# Fitting a minibinder to a DUF1905 protein

How can a small protein grip a surface where oily and charged side chains sit side by side? This site, on a DUF1905 domain-containing protein from Acidobacteriota, mixes aromatic rings and leucines with acidic and basic groups. A binder must cover the former without stranding the latter away from water.

Target sequence: MSKTNFISLPFKIDGSQTGGFKVVDGIAKFSAAGIVIEFEAKIFGIMKTGVKEVRVPLLEIETVEVRRKFFRHTLEIWLNNFKTLNEIPNKDGRIVLQISKDDRARAEQVKRLLEKTRLEQDTIEFLKSPVSRLFGEDEETKEFKDE

Starting binder, 94 residues: NLLALVLKLLKKFKNAKVTIPYDSLKKYTKDPKKIKIIARPIGFKAERMAKVLKVVFDMAGVDVDIELKVDENDDDGTLTIVLTIYLNKGGINV

Predicted structure:
Amino acid sequence: MSKTNFISLPFKIDGSQTGGFKVVDGIAKFSAAGIVIEFEAKIFGIMKTGVKEVRVPLLEIETVEVRRKFFRHTLEIWLNNFKTLNEIPNKDGRIVLQISKDDRARAEQVKRLLEKTRLEQDTIEFLKSPVSRLFGEDEETKEFKDE
Amino acid sequence: NLLALVLKLLKKFKNAKVTIPYDSLKKYTKDPKKIKIIARPIGFKAERMAKVLKVVFDMAGVDVDIELKVDENDDDGTLTIVLTIYLNKGGINV
């Protein structure tokens, strides 16, 4: 069963972000469900660790930023689940993906997709929750508030 | 019903303010720079909630402006979040 409507970005995580001895190449696939990251590391430039797949559900993503620093373009993904973060190189909860300058517009599209989808999901969760209890509205206090 | 919900939210959130002392966060770290890093997710969550509320008011046909201020005050050692909802004139369309 294929999933349609995803955006793919090739990326690198070079040794400057991993202590100098591990280089990661991969493809990240972005959809309304979150991110699927397929990657392979090279240790000391010669030993491949095999292809690994990491799945990041939408709700684990705190924020996504597209940055330009010097001659690099990066997609930075802040996660809130340390188990997921143990599976891919990161800096204190932030996955930093180096992307081609030719893919910058696609990275901005990824940011908009994830932000829109997260907002839609958060709105649904808000409307499903007993919002009246969160804001002090319930059956036992209804008379008290009708003043 | 959605309109009733948003009118109650508007009534409740004329002036919503939360102040979090950094001392309450020292149980997680004693490093002042790290205290701010721990506080950052609170600000992200408040920003998302403000956006959610705007969507909900729009769905109900109630035109509001939502102002969110996140203030880190190093002198007082506090994080203050102020959420203010302004009903725009003629902003209820039923």

No experiment stands behind these structures or outcomes; all are computed. Each design mutates the incumbent, the best binder so far, and is compared with it. Mutated residues always belong to the binder.

## 1. Positions 9 and 44

Problem: Leu9 rests against target Phe126 and Phe135, and Phe44 against target Thr63. Which direction does predicted binding move with valine in place of Leu9 and threonine in place of Phe44?

Solution: Sharply downward, with no reliable pose. Both side chains shrink, probably leaving gaps. The starting binder remains the incumbent.

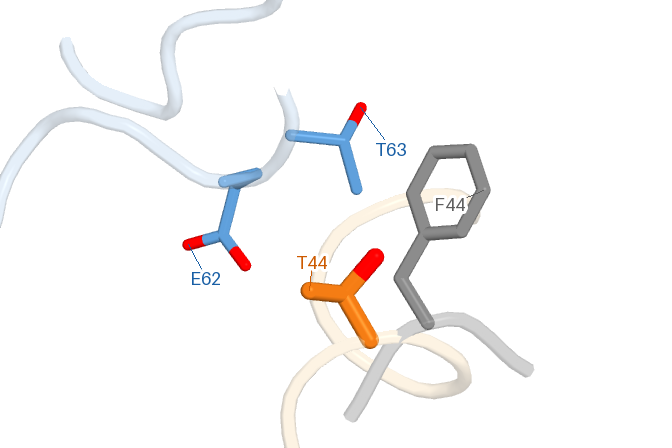
Threonine in place of Phe44 near target Glu62 and Thr63, with old side chain gray, new orange and target blue. Here and below, any dashes link polar atoms that lie close in one sampled model; the text counts only contacts that most of the models share.

## 2. Positions 8, 49 and 51

Problem: Lys8 touches target Glu137, Met49 meets target Phe126, and Lys51 grazes target Leu119. Would you expect serine in place of Lys8, alanine in place of Met49 and glutamate in place of Lys51 to loosen the modelled hold?

Solution: Yes, greatly, and the binder cannot be placed with confidence. Alanine's short reach may contribute, as may the charge reversal.

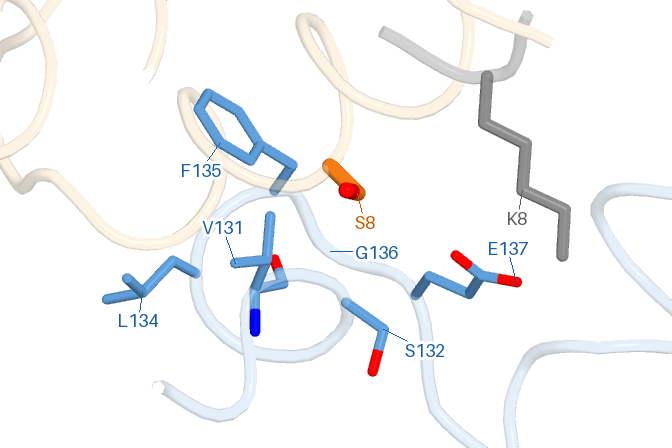
Serine in place of Lys8, overlaid on the earlier pose, near target Phe135 and Glu137.

## 3. Positions 48 and 55

Problem: Arg48 forms salt bridges with target Glu62 and Asp122, hydrogen-bonds to the Glu62 backbone and lies against the like-charged target Arg118. Val55 touches target Leu119. Would aspartate in place of Arg48 and glutamine in place of Val55 change predicted binding?

Solution: Yes, it is far weaker, with no dependable pose. Aspartate would face acids that likely repel it, while glutamine makes an oily contact polar.

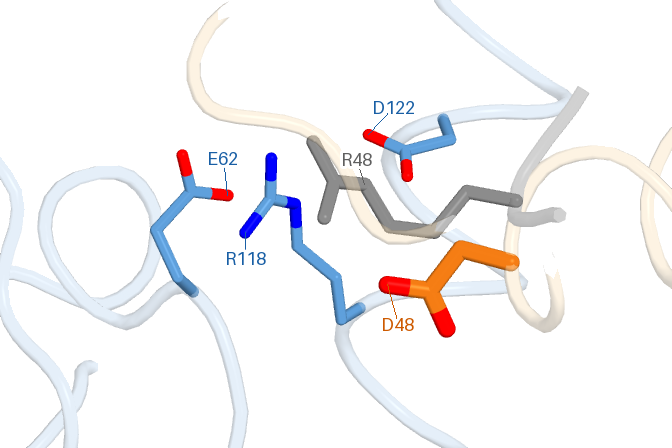
Aspartate in place of Arg48, overlaid on the earlier pose, with target Glu62, Arg118 and Asp122.

## 4. Positions 8 and 13

Problem: Lys8 meets target Glu137, and Phe13 meets target Phe135. Identify the impact on computed binding strength of proline in place of Lys8 and valine in place of Phe13.

Solution: It is essentially unaffected, and the incumbent stays. Pro8 finds no lasting partner, while Val13 still reaches Phe135. The pose shifts: binder Lys45 loses its salt bridge to target Glu62, but binder Ile37 and Pro41 pick up target Gly93 and Asn80, perhaps compensating.

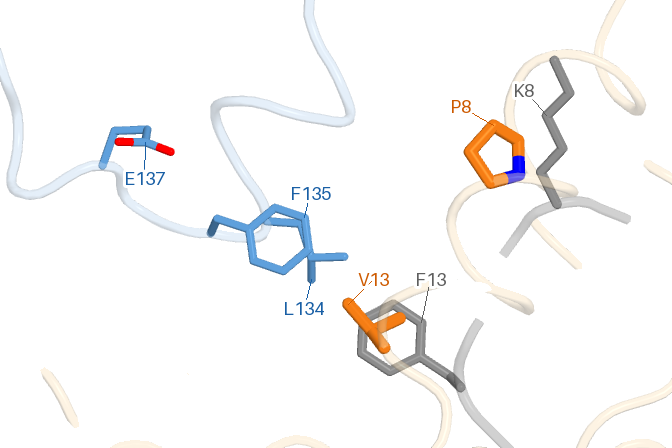
Proline and valine in place of Lys8 and Phe13, with target Leu134, Phe135 and Glu137.

## 5. Positions 8, 9 and 52

Problem: Lys8 touches target Glu137, Leu9 target Phe126 and Phe135, and Val52 target Asp122, Thr123 and Phe126. Do histidine in place of Lys8, isoleucine in place of Leu9 and serine in place of Val52 give better predicted affinity?

Solution: No, much poorer, and the pose is uncertain. Since Lys8 appears dispensable, disturbed packing around Phe126 is the likelier cause.

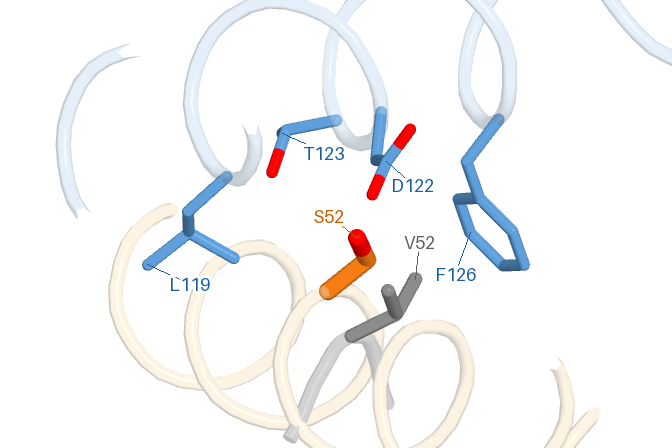
Serine in place of Val52, with target Leu119, Asp122, Thr123 and Phe126.

## 6. Positions 12 and 48

Problem: Lys12 lies on target Phe135, and Arg48 bridges target Glu62 and Asp122. Should glutamate in place of Lys12, with aspartate in place of Arg48, count as a predicted gain of binding?

Solution: No, it is a large loss, with no convincing complex. Both mutations turn positive charge negative, which probably suits this acid-rich site poorly.

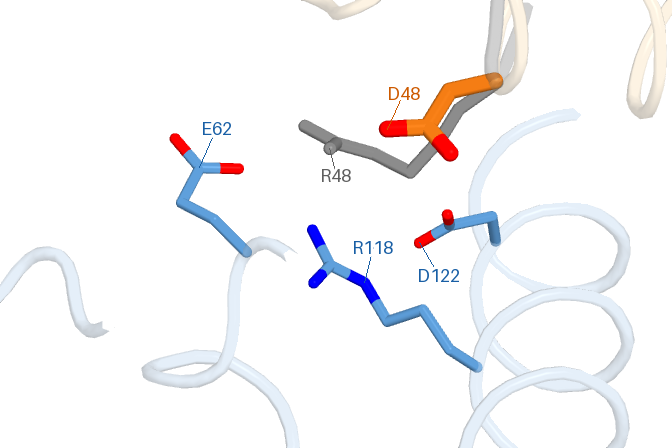
Aspartate in place of Arg48, superimposed on the earlier pose, with target Glu62, Arg118 and Asp122.

## 7. Positions 12 and 52

Problem: Lys12 touches target Phe135, and Val52 sits against target Asp122, Thr123 and Phe126. Which way does modelled binding move with tyrosine in place of Lys12 and lysine in place of Val52?

Solution: Steeply downward, without a trustworthy pose. Lysine might pair with Asp122, but this spot seems to prefer a compact, nonpolar group.

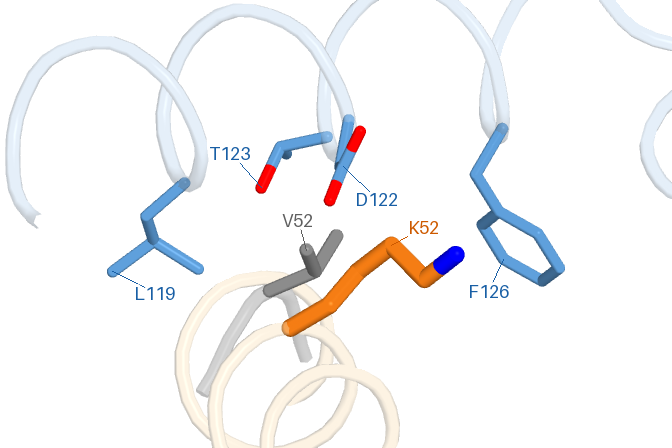
Lysine in place of Val52, with target Leu119, Asp122, Thr123 and Phe126.

## 8. Positions 13, 52 and 59

Problem: Phe13, Val52 and Met59 touch target Phe135, Phe126 and Leu127, respectively. Would valine in place of Phe13, arginine in place of Val52 and phenylalanine in place of Met59 loosen the predicted hold?

Solution: Yes, severely, and no clear placement emerges. Val13 is tolerated in design 4, so suspicion falls on the bulkier arginine and phenylalanine.

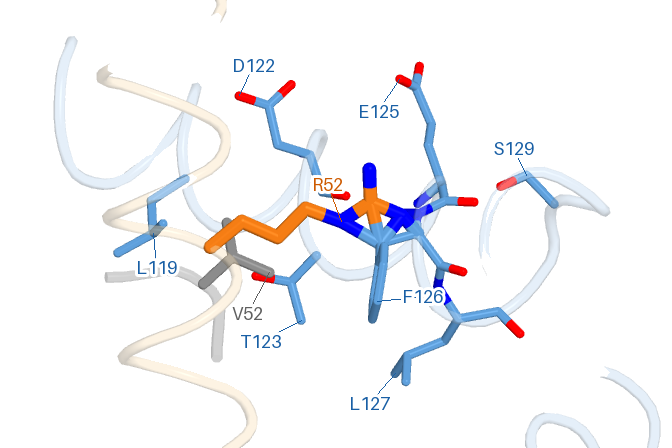
Arginine in place of Val52, with target residues including Asp122, Phe126 and Leu127.

## 9. Positions 48 and 53

Problem: Arg48 pairs with target Glu62 and Asp122, and Leu53 touches target Phe126. Would glycine in place of Arg48 and phenylalanine in place of Leu53 leave the modelled binder binding any differently?

Solution: Yes, far more weakly, in a doubtful pose. Glycine cannot form salt bridges and tends to destabilize helices, while the new ring may crowd Phe126.

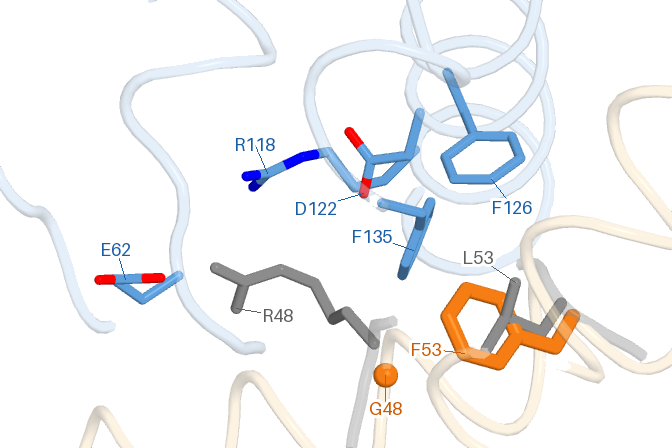
Glycine and phenylalanine in place of Arg48 and Leu53, overlaid on the earlier pose, near target Glu62, Asp122 and Phe126.

## 10. Positions 48, 49 and 52

Problem: Arg48 engages target Glu62 and Asp122, while Met49 and Val52 share target Phe126. Identify the predicted impact of aspartate in place of Arg48, phenylalanine in place of Met49 and lysine in place of Val52.

Solution: Binding strength falls heavily, and the pose is unresolved. Charge pairing and packing probably both suffer, obscuring the phenylalanine's own effect.

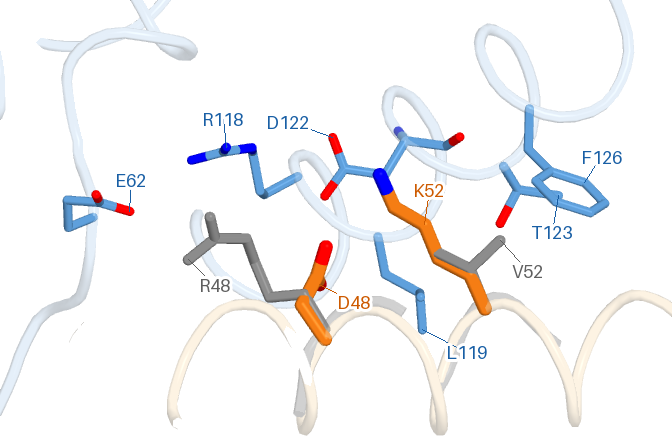
Lysine and aspartate in place of Val52 and Arg48, overlaid on the earlier pose, near target Glu62, Asp122 and Phe126.

## 11. Positions 2, 48 and 59

Problem: Leu2 grazes target Leu127, Met59 rests on it, and Arg48 bridges target Glu62 and Asp122. Do methionine in place of Leu2, tyrosine in place of Arg48 and valine in place of Met59 improve computed affinity?

Solution: No, it is much poorer, with no credible pose. Tyrosine offers bulk without charge, again suggesting that the target's acids need a positive partner.

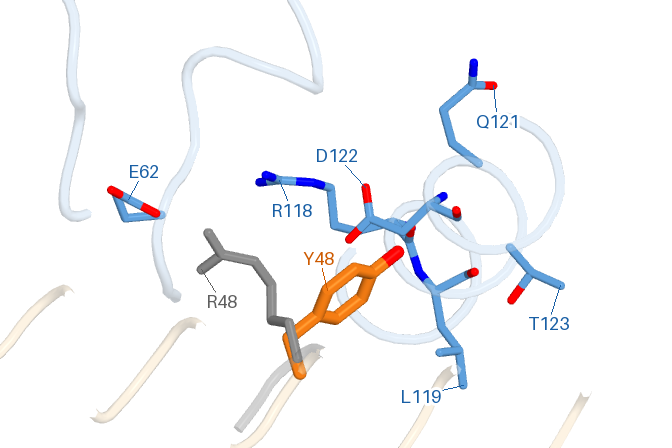
Tyrosine in place of Arg48, overlaid on the earlier pose, near target Glu62, Arg118 and Asp122.

## 12. Positions 40, 41 and 65

Problem: Arg40 brushes target Trp78, Pro41 brushes target Glu62, and Asp65, on a strand, has no steady partner. Do lysine in place of Arg40, leucine in place of Pro41 and serine in place of Asp65 make a predicted gain-of-binding variant?

Solution: Yes, the gain is large, and this becomes the incumbent. In a shifted pose, Lys40 lies on Trp78, and Leu41 nestles among target Glu62, Trp78, Asn80 and Phe144. Binder Lys34 and Ile37 reach target Phe82 and Gly93, while Ser65 stays unengaged. Leucine plausibly fills space and steadies the third helix, although no mutation is tested alone.

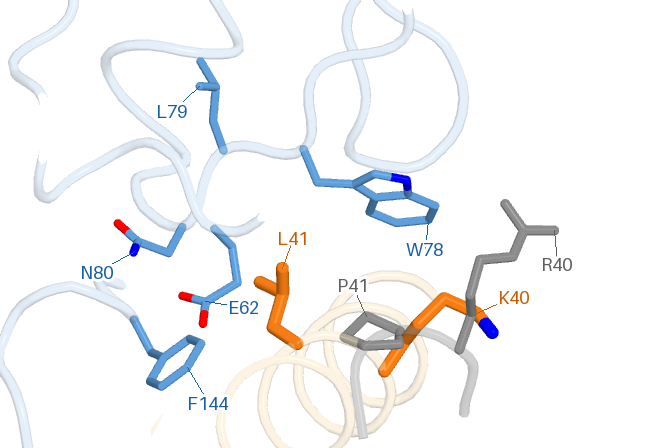
Leucine and lysine in place of Pro41 and Arg40, with target Glu62, Trp78, Asn80 and Phe144.

## 13. Positions 45 and 49

Problem: Lys45 now has a backbone hydrogen bond with target Glu62, pairs with target Glu143, touches target Phe144 and sits near target Arg118. Met49 meets target Phe126. Where does predicted binding go with arginine in place of Lys45 and glutamine in place of Met49?

Solution: Upward, and both mutations are carried forward. Arg45 forms a salt bridge with Glu62. Gln49 hydrogen-bonds to the backbone of target Arg133 and Phe135 and lies against target Leu134 and Phe135. Binder Lys12 gains a salt bridge to target Glu137, and binder Tyr28 a hydrogen bond to the target's Thr141 backbone. Glutamine's amide may secure this loop as methionine cannot, though the mutations share the credit.

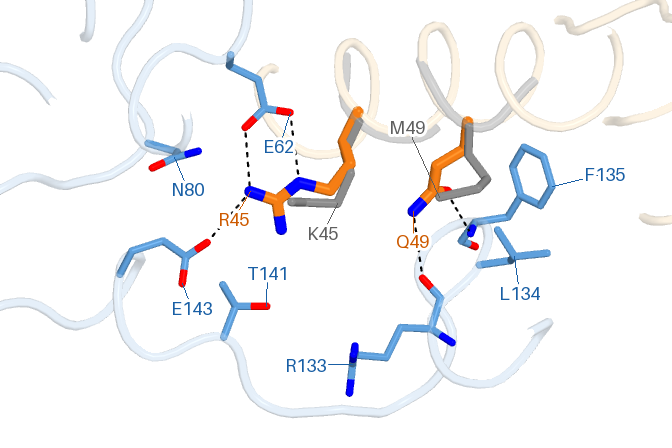
Arginine and glutamine in place of Lys45 and Met49, near target Glu62, Arg133, Leu134 and Phe135.

## 14. Positions 34, 38 and 45

Problem: Lys34 touches target Phe82 and pairs with target Asp146, Ile38 meets target Phe82 and Phe144, and Arg45 pairs with target Glu62. Would glycine in place of Lys34, leucine in place of Ile38 and isoleucine in place of Arg45 loosen the computed hold?

Solution: Yes, markedly. The pose shifts, Gly34 and Leu38 disengage, and Ile45 only skims Glu62. Lost salt bridges and aromatic packing probably combine.

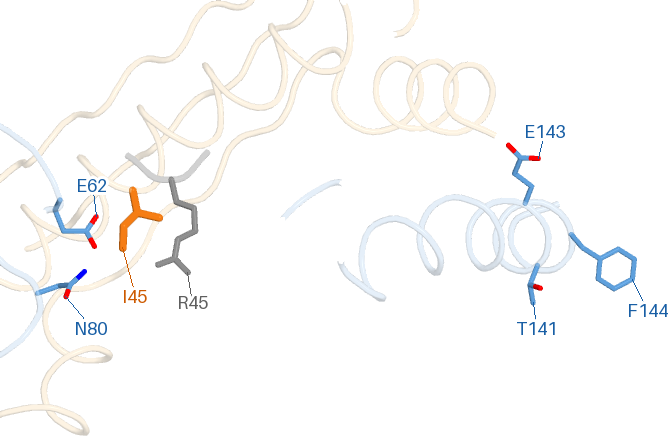
Isoleucine in place of Arg45, near target Glu62, Glu143 and Phe144.

## 15. Positions 37, 45 and 49

Problem: Ile37 covers target Phe82, Asp92 and Gly93, Arg45 pairs with target Glu62, and Gln49 holds the backbone of target Arg133 and Phe135. Would serine in place of Ile37 and methionine in place of both Arg45 and Gln49 alter predicted binding?

Solution: Yes, it is much weaker. The pose moves and Met49 returns to target Phe126. Ser37 hydrogen-bonds to the Asp92 backbone and Met45 makes a backbone hydrogen bond with Glu62, but these apparently cannot replace the lost packing, salt bridge and loop bonds.

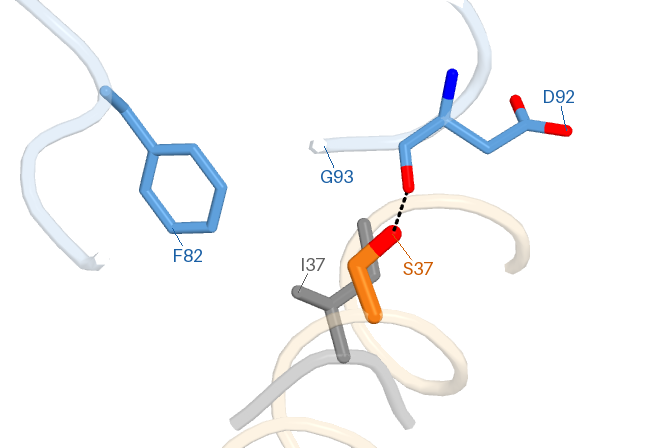
Serine in place of Ile37, with target Phe82, Asp92 and Gly93.

## 16. Positions 28, 44 and 56

Problem: Tyr28 lies along target Glu140, Thr141 and Phe144, hydrogen-bonding to the backbone of Thr141 and target Asp146. Phe44 touches target Thr63 and Trp78, and Val56 target Phe126 and Leu127. Identify the predicted impact of leucine in place of Tyr28, histidine in place of Phe44 and leucine in place of Val56.

Solution: Binding strength is about the same, so the incumbent stays. His44 and Leu56 retain their predecessors' partners. Leu28 touches Thr141 and target Lys145 and keeps the backbone bond to Asp146. Binder Met59 leaves target Leu127, but binder Ile42 and Arg45 reach Thr141 and Phe144, so gains may offset losses.

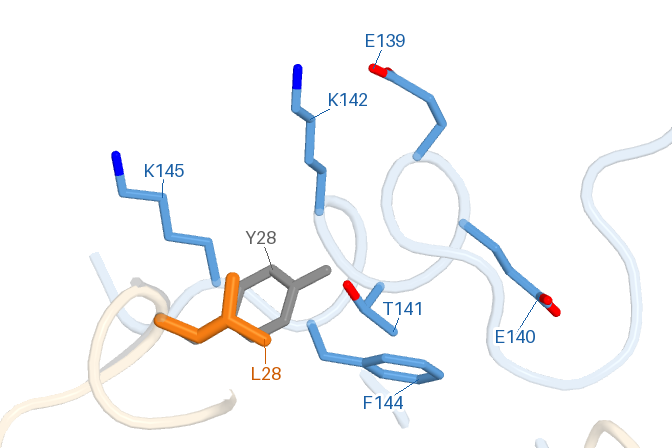
Leucine in place of Tyr28, near target Glu140, Thr141, Phe144 and Lys145.

## What this target wants

Design 13 is the overall best, with a confidently modelled interface and far stronger predicted binding than the start. It carries Lys40, Leu41, Arg45, Gln49 and Ser65.

Final binder: NLLALVLKLLKKFKNAKVTIPYDSLKKYTKDPKKIKIIAKLIGFRAERQAKVLKVVFDMAGVDVSIELKVDENDDDGTLTIVLTIYLNKGGINV

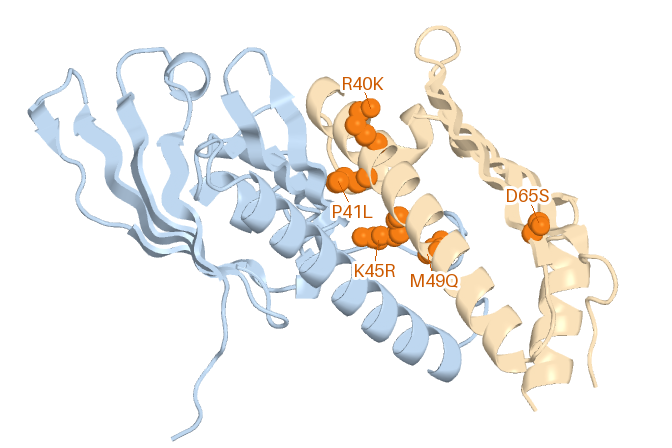
The final complex, with target pale blue, binder pale orange and side chains changed from the start as orange spheres.

Because mutations come in groups, individual preferences are inferences. The predictions favor a third helix with arginines at binder positions 45 and 48, facing target Glu62 and, for Arg48, Asp122. They favor nonpolar side chains at 37, 38 and 41 against target Phe82, Phe144 and Trp78, lysines at 34 and 40, and glutamine at 49 for the target's loop backbone. Binder Leu9, Val52, Leu53 and Val56 cover target Phe126.

Binder positions 8, 13, 28, 44 and 56 tolerate the changes in designs 4 and 16. The predictions argue against removing the positive charge at 45 or 48, putting a polar or long charged side chain at 52, or trimming the side chains that cover the target's aromatic rings at 34 and 37.